Biochemist: What is the target, and where does the binder sit?

Structural biologist: It is a guanylate cyclase domain-containing protein, possibly just one domain. The binder, a nanobody, starts on a patch of helices, strands and an adjoining loop. Structures and binding effects here are computed, with no experimental measurements behind them.

Biochemist: Here are the sequences, each numbered sequentially, without an antibody numbering scheme.

Target: MNVNDGTIDAVYELVVGVDVRKSSAYDDRGKVRMRRQLYTVLNRAFGLAGVPATAVHQEDRGDGVLATIASSVPPSRIVGVWLTEVHEQLRQENENAELPLGLRIGLHVGPVTHDAKGVSGHAVDLACRLTDADAGRHLLERERADLVVVVSDSLYREVVRHGGRFVDPGHYAPARLALKDDEVPAWLRLPGRPRPEALTPAAPAAPGGPDRPDAPEDPPAPIPGPVAPPVAPGGISFGEIQVDGDLSVNQGNTYRAPVHIGRTVKGGHRA

Starting nanobody: QVQLQESGGGLVQAGGSLRLSCAASGNTSNLNNMGWYRQAPGKEREFVAAIYQFDHTEYADSVKGRFTISRDNAKNTVYLQMNSLKPEDTAVYYCASGADRYWGQGTQVTVSS

In silico complex, binder last:
């Protein structure tokens, strides 16, 4: 038996799912241009975040991208500088666009298997489902935004919650997402905007029949697991902090930190 | 199960040119981002250039304007055109891909004054 079949070994990587809003609205030539714009936005952001191209594995999905990021890249770099640059690059691409590009991004860190067919594993499945979640679609549409980010609960707890350069946990709203047969916690963010308010379905939230037996409790505030409590329906100050001139971005901070390139991890260096 | 093979290294006079090639073989159907690193004796390995799918490129400041990376997707091959070579460019050049999982064996470039 050939030990090289060890291709089943999983490695912890950050998984990035990216889907394009309403891709069916593009005609054939528009899809070619849309795909080029999509990769331009993502890849410029990687460069500006100091993430070398070789540390990024990307699989084309037609109307989206599935990527994994080498474990040598700190996940905080992706949820921080990279997301900020994706938003900025997307804004620039959309300024004169006839059909503005809209993106949903799902993020999760977990075990990823690389084999002859590409990447696979539960971490990939979860990232893809976060990317496709209805909560993200509704938030993108309701807020008339061009970028929404859905982060797994584990990535939020282990990385986002601790803060850091361009990482503000106060910009994320909790949500419980219906994914296949289950309901999982996740966190939603609209880059460039304050923390999203609680999601309200466009249609009445029919609770699937009479499964609301708790009506006689306290006046039903939208507390039982809503995405975002209406803590400050117009007074939240996160947006102020985000645009404050004290941010390093306004002080000429370049996102091209060489540290990820300068790592001397000898993974492929077999001279 | 991807193999990367560099070629095109050698000895060249300062001011000269070389073209490196990195050919990918094996299951390359999803091989999209490729790049070059170099390591001089006694120094840490450093980034040189990379190319994304759809031809977006990146260069280290030390090589901008002198080096050009390109690819031929039909051949699964990436090229590094190195012009105006300097002794400081002397190094072993490595090709890398796949979120840094796949590395070539390296090709020596020596630039003499």
């Amino acid at each position: 038996m050939n030990v090289n079949d060890g291709t089943i070994d999983a490695v912890y990587e950050l998984v990035v799912g990216v889907d394009v809003r309403k891709s069916s609205a593009y005609d054939d030539r528009g899809k070619v241009r849309m795909r080029r714009q999509l990769y331009t936005v993502l890849n410029r952001a990687f460069g500006l975040a100091g993430v070398p191209a070789t540390a990024v594995h990307q699989e084309d999905r037609g109307d989206g991208v599935l990527a994994t990021i080498a474990s040598s890249v700190p996940p905080s770099r992706i949820v921080g500088v990279w997301l900020t640059e994706v938003h900025e690059q997307l804004r620039q691409e959309n300024e004169n666009a006839e059909l503005p590009l809209g993106l949903r991004i799902g993020l999760h860190v977990g075990p990823v298997t690389h084999d002859a067919k590409g990447v696979s594993g539960h971490a990939v499945d979860l990232a893809c489902r976060l990317t496709d979640a209805d909560a993200g679609r509704h938030l993108l549409e309701r807020e008339r935004a061009d970028l929404v980010v859905v982060v797994s609960d584990s990535l939020y707890r282990e990385v986002v919650r601790h803060g850091g350069r361009f990482v503000d946990p106060g910009h994320y709203a909790p949500a419980r997402l219906a994914l296949k047969d289950d309901e999982v916690p996740a966190w939603l963010r609209l880059p460039g905007r304050p923390r999203p308010e609680a999601l309200t379905p466009a249609a009445p939230a029919a609770p699937g029949g009479p499964d609301r037996p708790d009506a006689p409790e306290d006046p039903p505030a939208p507390i039982p697991g809503p995405v975002a409590p209406p803590v400050a329906p117009g007074g939240i100050s996160f947006g102020e902090i985000q645009v404050d001139g004290d941010l390093s971005v306004n002080q000429g901070n370049t996102y091209r930190a060489p540290v990820h390139i300068g790592r001397t991890v000898k993974g492929g260096h077999r001279a | 199960q991807v193999q990367l093979q560099e070629s095109g290294g050698g000895l060249v006079q300062a001011g000269g040119s070389l073209r490196l090639s990195c050919a990918a073989s094996g299951n390359t159907s999803n091989l999209n981002n490729m790049g070059w690193y170099r390591q001089a004796p006694g120094k840490e390995r450093e980034f040189v250039a990379a190319i994304y799918q759809f031809d977006h490129t990146e260069y280290a400041d030390s090589v901008k304007g002198r080096f050009t990376i390109s690819r031929d997707n039909a051949k699964n091959t990436v090229y590094l055109q190195m012009n105006s070579l300097k002794p400081e460019d002397t190094a072993v050049y490595y090709c890398a891909s796949g979120a840094d999982r796949y590395w070539g064996q390296g090709t020596q470039v020596t630039v003499s004054s």

What does the substitution R101K do in CDR3?

Structural biologist: It is predicted to diminish binding. Arginine forms a salt bridge with target E13 and lies against target H114, while the lysine candidate has no reliable pose. Charge alone seems insufficient; arginine's reach and flat tip may matter.

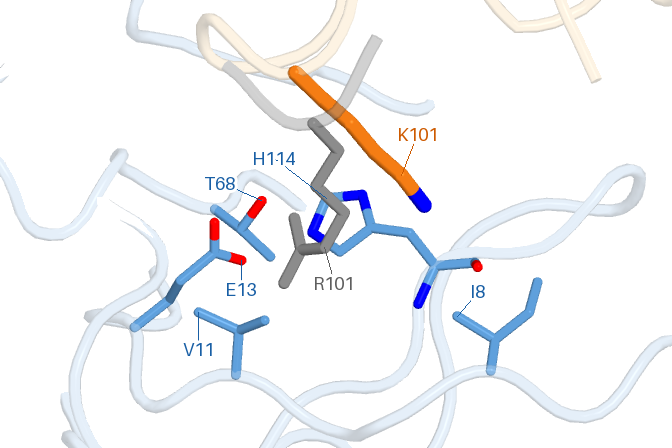
R101K near target E13 and H114, with the old side chain gray, the new one orange and target residues blue. Each close-up shows one of several predicted models, with close polar atoms joined by dashes; the text goes by what most predictions agree on, which may be fewer bonds.

Biochemist: And N33Y, in CDR1?

Structural biologist: Expect a much weaker binder, with no dependable placement. N33 hydrogen-bonds to target Q58 and the backbone of target A53 and V56. A bulky ring probably cannot reproduce that network.

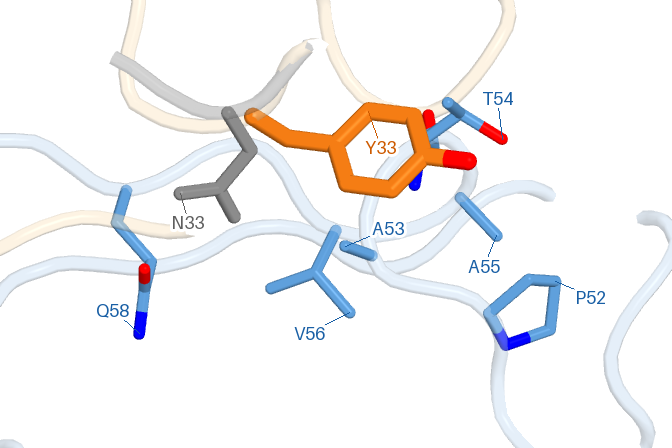
N33Y laid onto the earlier design's pose, near target A53, V56 and Q58.

Biochemist: What about S29A/N33V/G98W?

Structural biologist: Binding is predicted to diminish sharply, and the pose is uncertain. Valine lacks N33's hydrogen-bonding amide. S29 only grazes target A116, and G98 target T54 and H57, where tryptophan may be crowded. Their effects cannot be separated.

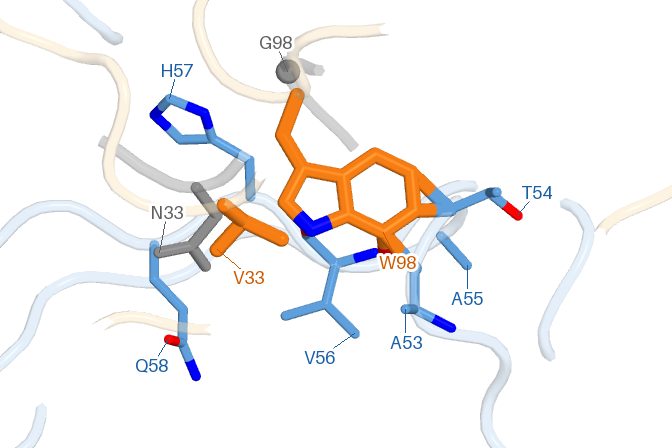
N33V and G98W near target A53, T54, V56 and H57.

Biochemist: How does N33L fare?

Structural biologist: This candidate is expected to be a far weaker binder, and cannot be placed confidently. Leucine is roughly asparagine's size but nonpolar, suggesting that the hydrogen bonds matter.

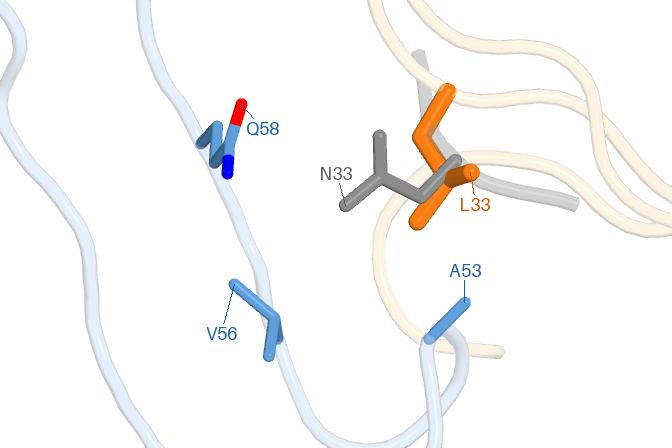
N33L near target A53, V56 and Q58.

Biochemist: And Y52Q/A99S/D100P, across CDR2 and CDR3?

Structural biologist: Together they are predicted to diminish binding greatly, leaving no trustworthy pose. The Y52 ring rests on target N43, F46 and A53, while A99 and D100 both bond backbone to backbone with target T54. Losing the ring could hurt, as could proline's missing backbone NH.

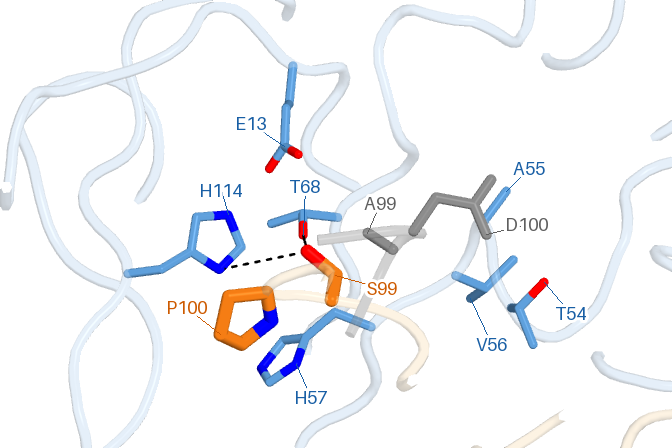
A99S and D100P near target T54, A55 and H57.

Biochemist: What happens with A99Y?

Structural biologist: A much weaker binder is expected, its position unresolved. Alanine's methyl touches target A70, and tyrosine may be too large to let the backbone stay beside target T54.

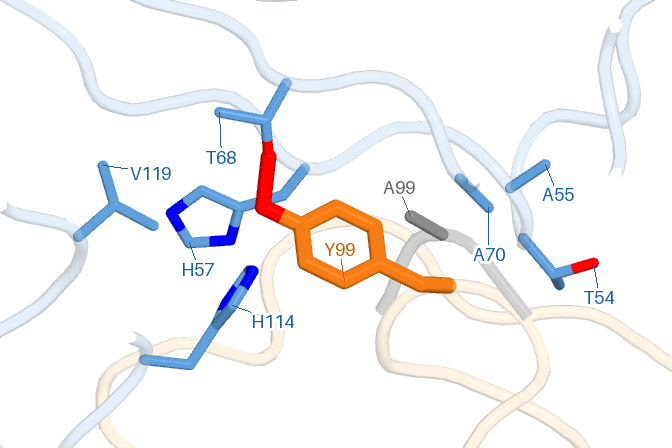
A99Y near target T54, A55 and A70.

Biochemist: What about N30Y, in CDR1?

Structural biologist: It is predicted to diminish binding. Asparagine touches target E59 and bonds to the target K117 backbone. In a shifted pose, tyrosine instead meets target H57, H114 and G118, hydrogen-bonding to the latter two. These contacts look reasonable and don't explain the decline.

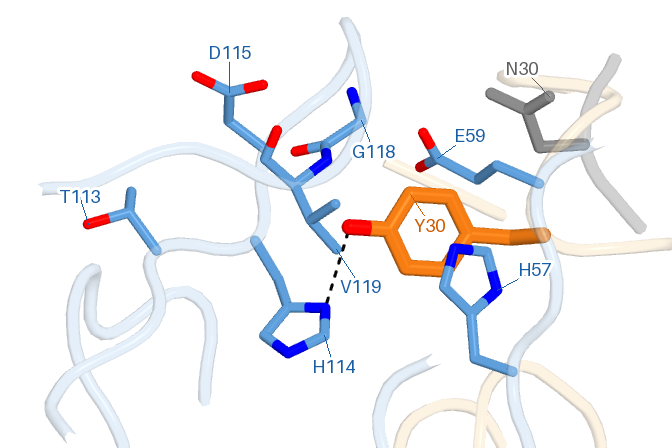
N30Y near target H57, E59, H114 and G118.

Biochemist: And N33S/G35A/S97G?

Structural biologist: That should be a far weaker binder by prediction, with no reliable pose. Serine may be too short for N33's bonds, though G35 and S97, which both brush target T54, change too.

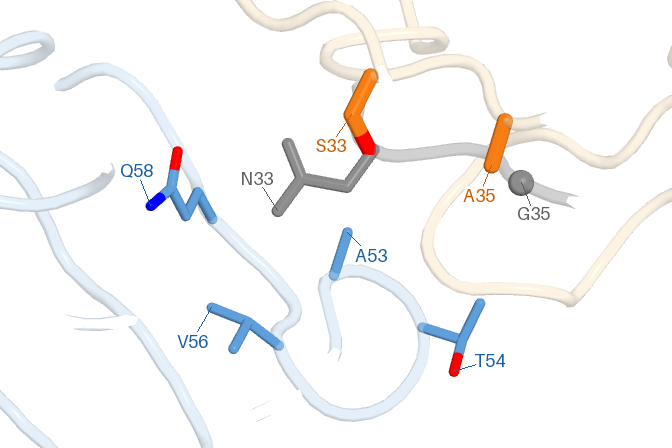
N33S and G35A near target A53, T54, V56 and Q58.

Biochemist: How about F54L/A99M/D100T?

Structural biologist: The combination is predicted to diminish binding severely, and placement is doubtful. It removes the F54 ring from target Y39, enlarges A99 and replaces the aspartate bonded to target T54. Any could contribute.

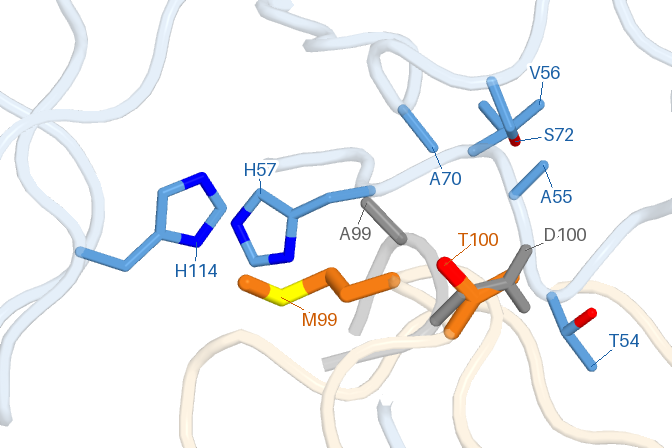
A99M and D100T laid onto the earlier design's pose, near target T54, A55 and A70.

Biochemist: What does N33Q do?

Structural biologist: It is expected to make a much weaker binder, without a settled pose. Glutamine keeps the amide but adds a carbon, so the bonds to target A53, V56 and Q58 apparently need the right length too.

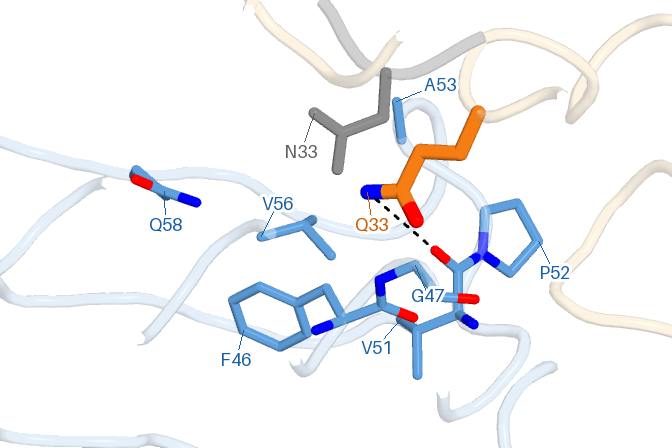
N33Q near target A53, V56 and Q58.

Biochemist: And A99H?

Structural biologist: Predicted binding diminishes steeply, and the pose is unclear. As with tyrosine, a ring probably overfills the space by target T54 and A70.

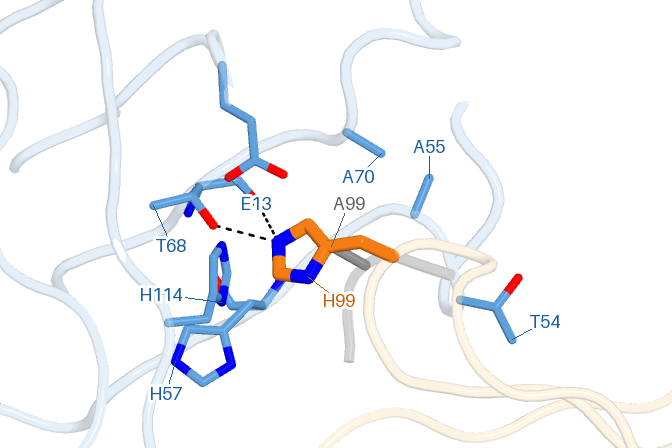
A99H near target T54, A55 and A70.

Biochemist: What about E58Q, in CDR2?

Structural biologist: It is predicted to boost binding greatly, and replaces the starting sequence as the working design. Glutamate bonds to the target A53 backbone. With a shift in pose, glutamine bonds to the backbone of both target V51 and A53, and nestles against P52 and A53. A neutral amide, which donates as well as accepts hydrogen bonds, plausibly suits this uncharged patch better.

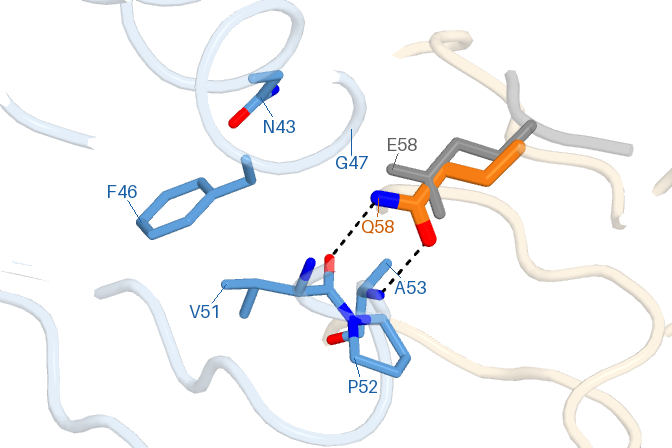
E58Q near target V51, P52 and A53.

Biochemist: And S29R on that background?

Structural biologist: Predicted binding is essentially unchanged, so it is not kept. Serine now bonds to the target A116 backbone, whereas arginine finds no lasting partner, suggesting that bond is dispensable.

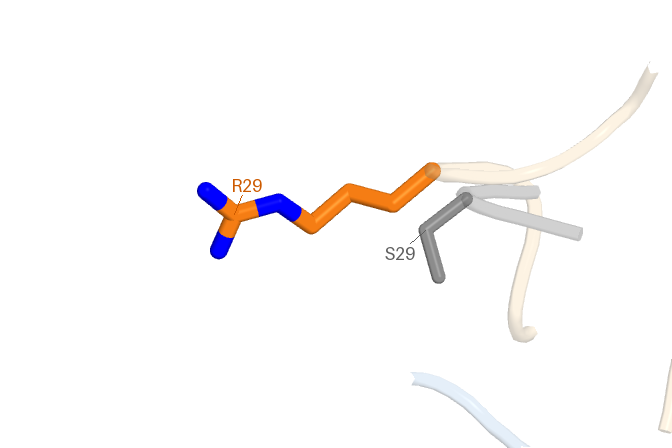
S29R with the old binder laid onto the new pose and no target residue close enough to draw.

Biochemist: What about S29R/L31T/D100L?

Structural biologist: This candidate is expected to be a stronger binder and becomes the working design. L100 gives up aspartate's side-chain bond to target T54 but keeps the backbone bond, contacting target T54, A55, A70 and F238. The pose shifts, and framework Y37 and F47 also meet F238. R29 touches target K117, while position 31 has no steady contact before or after. A hydrophobic cluster around leucine is a plausible explanation, but D100L is never isolated.

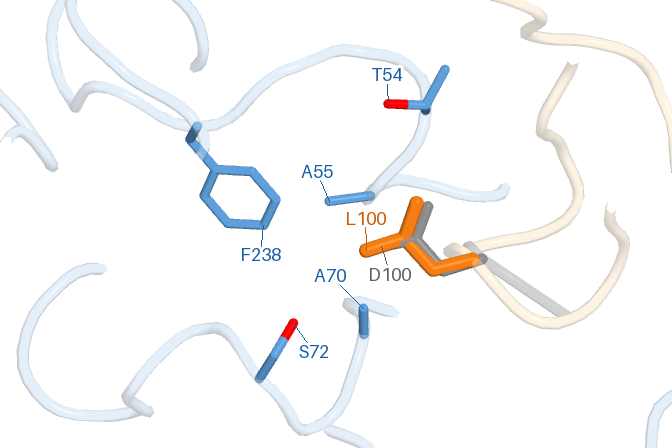
D100L near target T54, A55, A70 and F238, with the old binder laid onto the new pose.

Biochemist: And N27R/H56S/L100I?

Structural biologist: They are predicted to diminish binding greatly. The nanobody sits differently, with R27 only skimming target A116. S56 loses histidine's contact with target Y39 and bond to target N43, and I100 loses leucine's contacts. Isoleucine's branching near the backbone may fit poorly, but the other substitutions could be responsible.

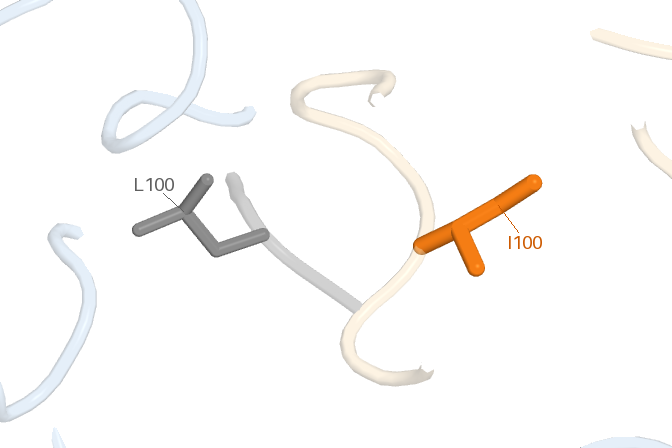
L100I with the old binder laid onto the new pose and no target residue close enough to draw.

Biochemist: What does N30Y do in the current working design?

Structural biologist: Here it is predicted to boost binding, and is kept. Asparagine now only bonds to the target D115 backbone. Tyrosine lies against target H57, H114, D115 and G118, bonding to the backbone of D115, G118 and V119. Binder Y102 also gains a bond to H114. Given the earlier decline, tyrosine's value seems to depend on the pose the intervening substitutions set.

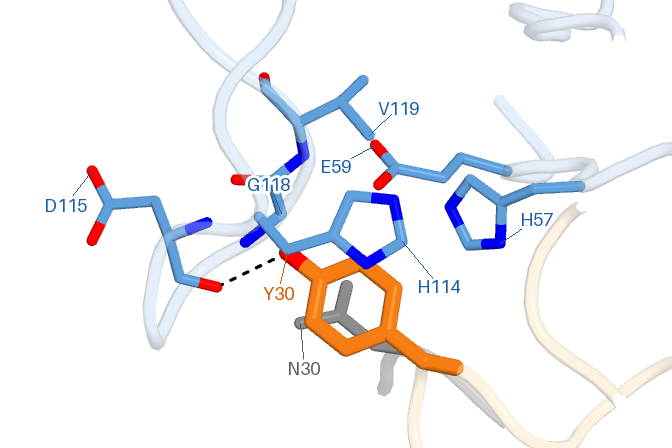
N30Y near target H57, H114, D115, G118 and V119.

Biochemist: Which design is best overall?

Structural biologist: The one carrying S29R/N30Y/L31T/E58Q/D100L, expected to be a far stronger binder than the start, with a confidently modelled interface.

Final nanobody: QVQLQESGGGLVQAGGSLRLSCAASGNTRYTNNMGWYRQAPGKEREFVAAIYQFDHTQYADSVKGRFTISRDNAKNTVYLQMNSLKPEDTAVYYCASGALRYWGQGTQVTVSS

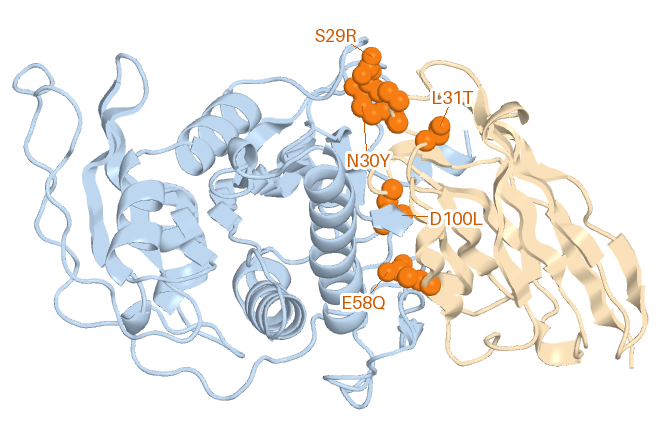
The final complex, with the target pale blue, the binder pale orange and side chains differing from the start as orange spheres.

Biochemist: So what does this target want?

Structural biologist: The predictions favor hydrogen bonds to its exposed backbone from V51 to V56. On the binder, that means asparagine at 33, neutral glutamine at 58, and a small alanine at 99 holding CDR3 beside target T54. They favor arginine at 101 for target E13 and, in the later pose, tyrosine at 30 against the target's H114 to V119 loop.

Leucine at 100 near target F238, and rings at 52, 54 and 56 along the target's Y39 helix, look useful, though the evidence comes from combined substitutions. The final model also has binder R45, F47, T57, Y59 and D61 bonding backbone to backbone with the target's G235 to D244 stretch, but no candidate varies them. The predictions argue against replacing N33, putting rings at 99, glutamate at 58 or lysine at 101, and assuming that a substitution behaves alike in every background.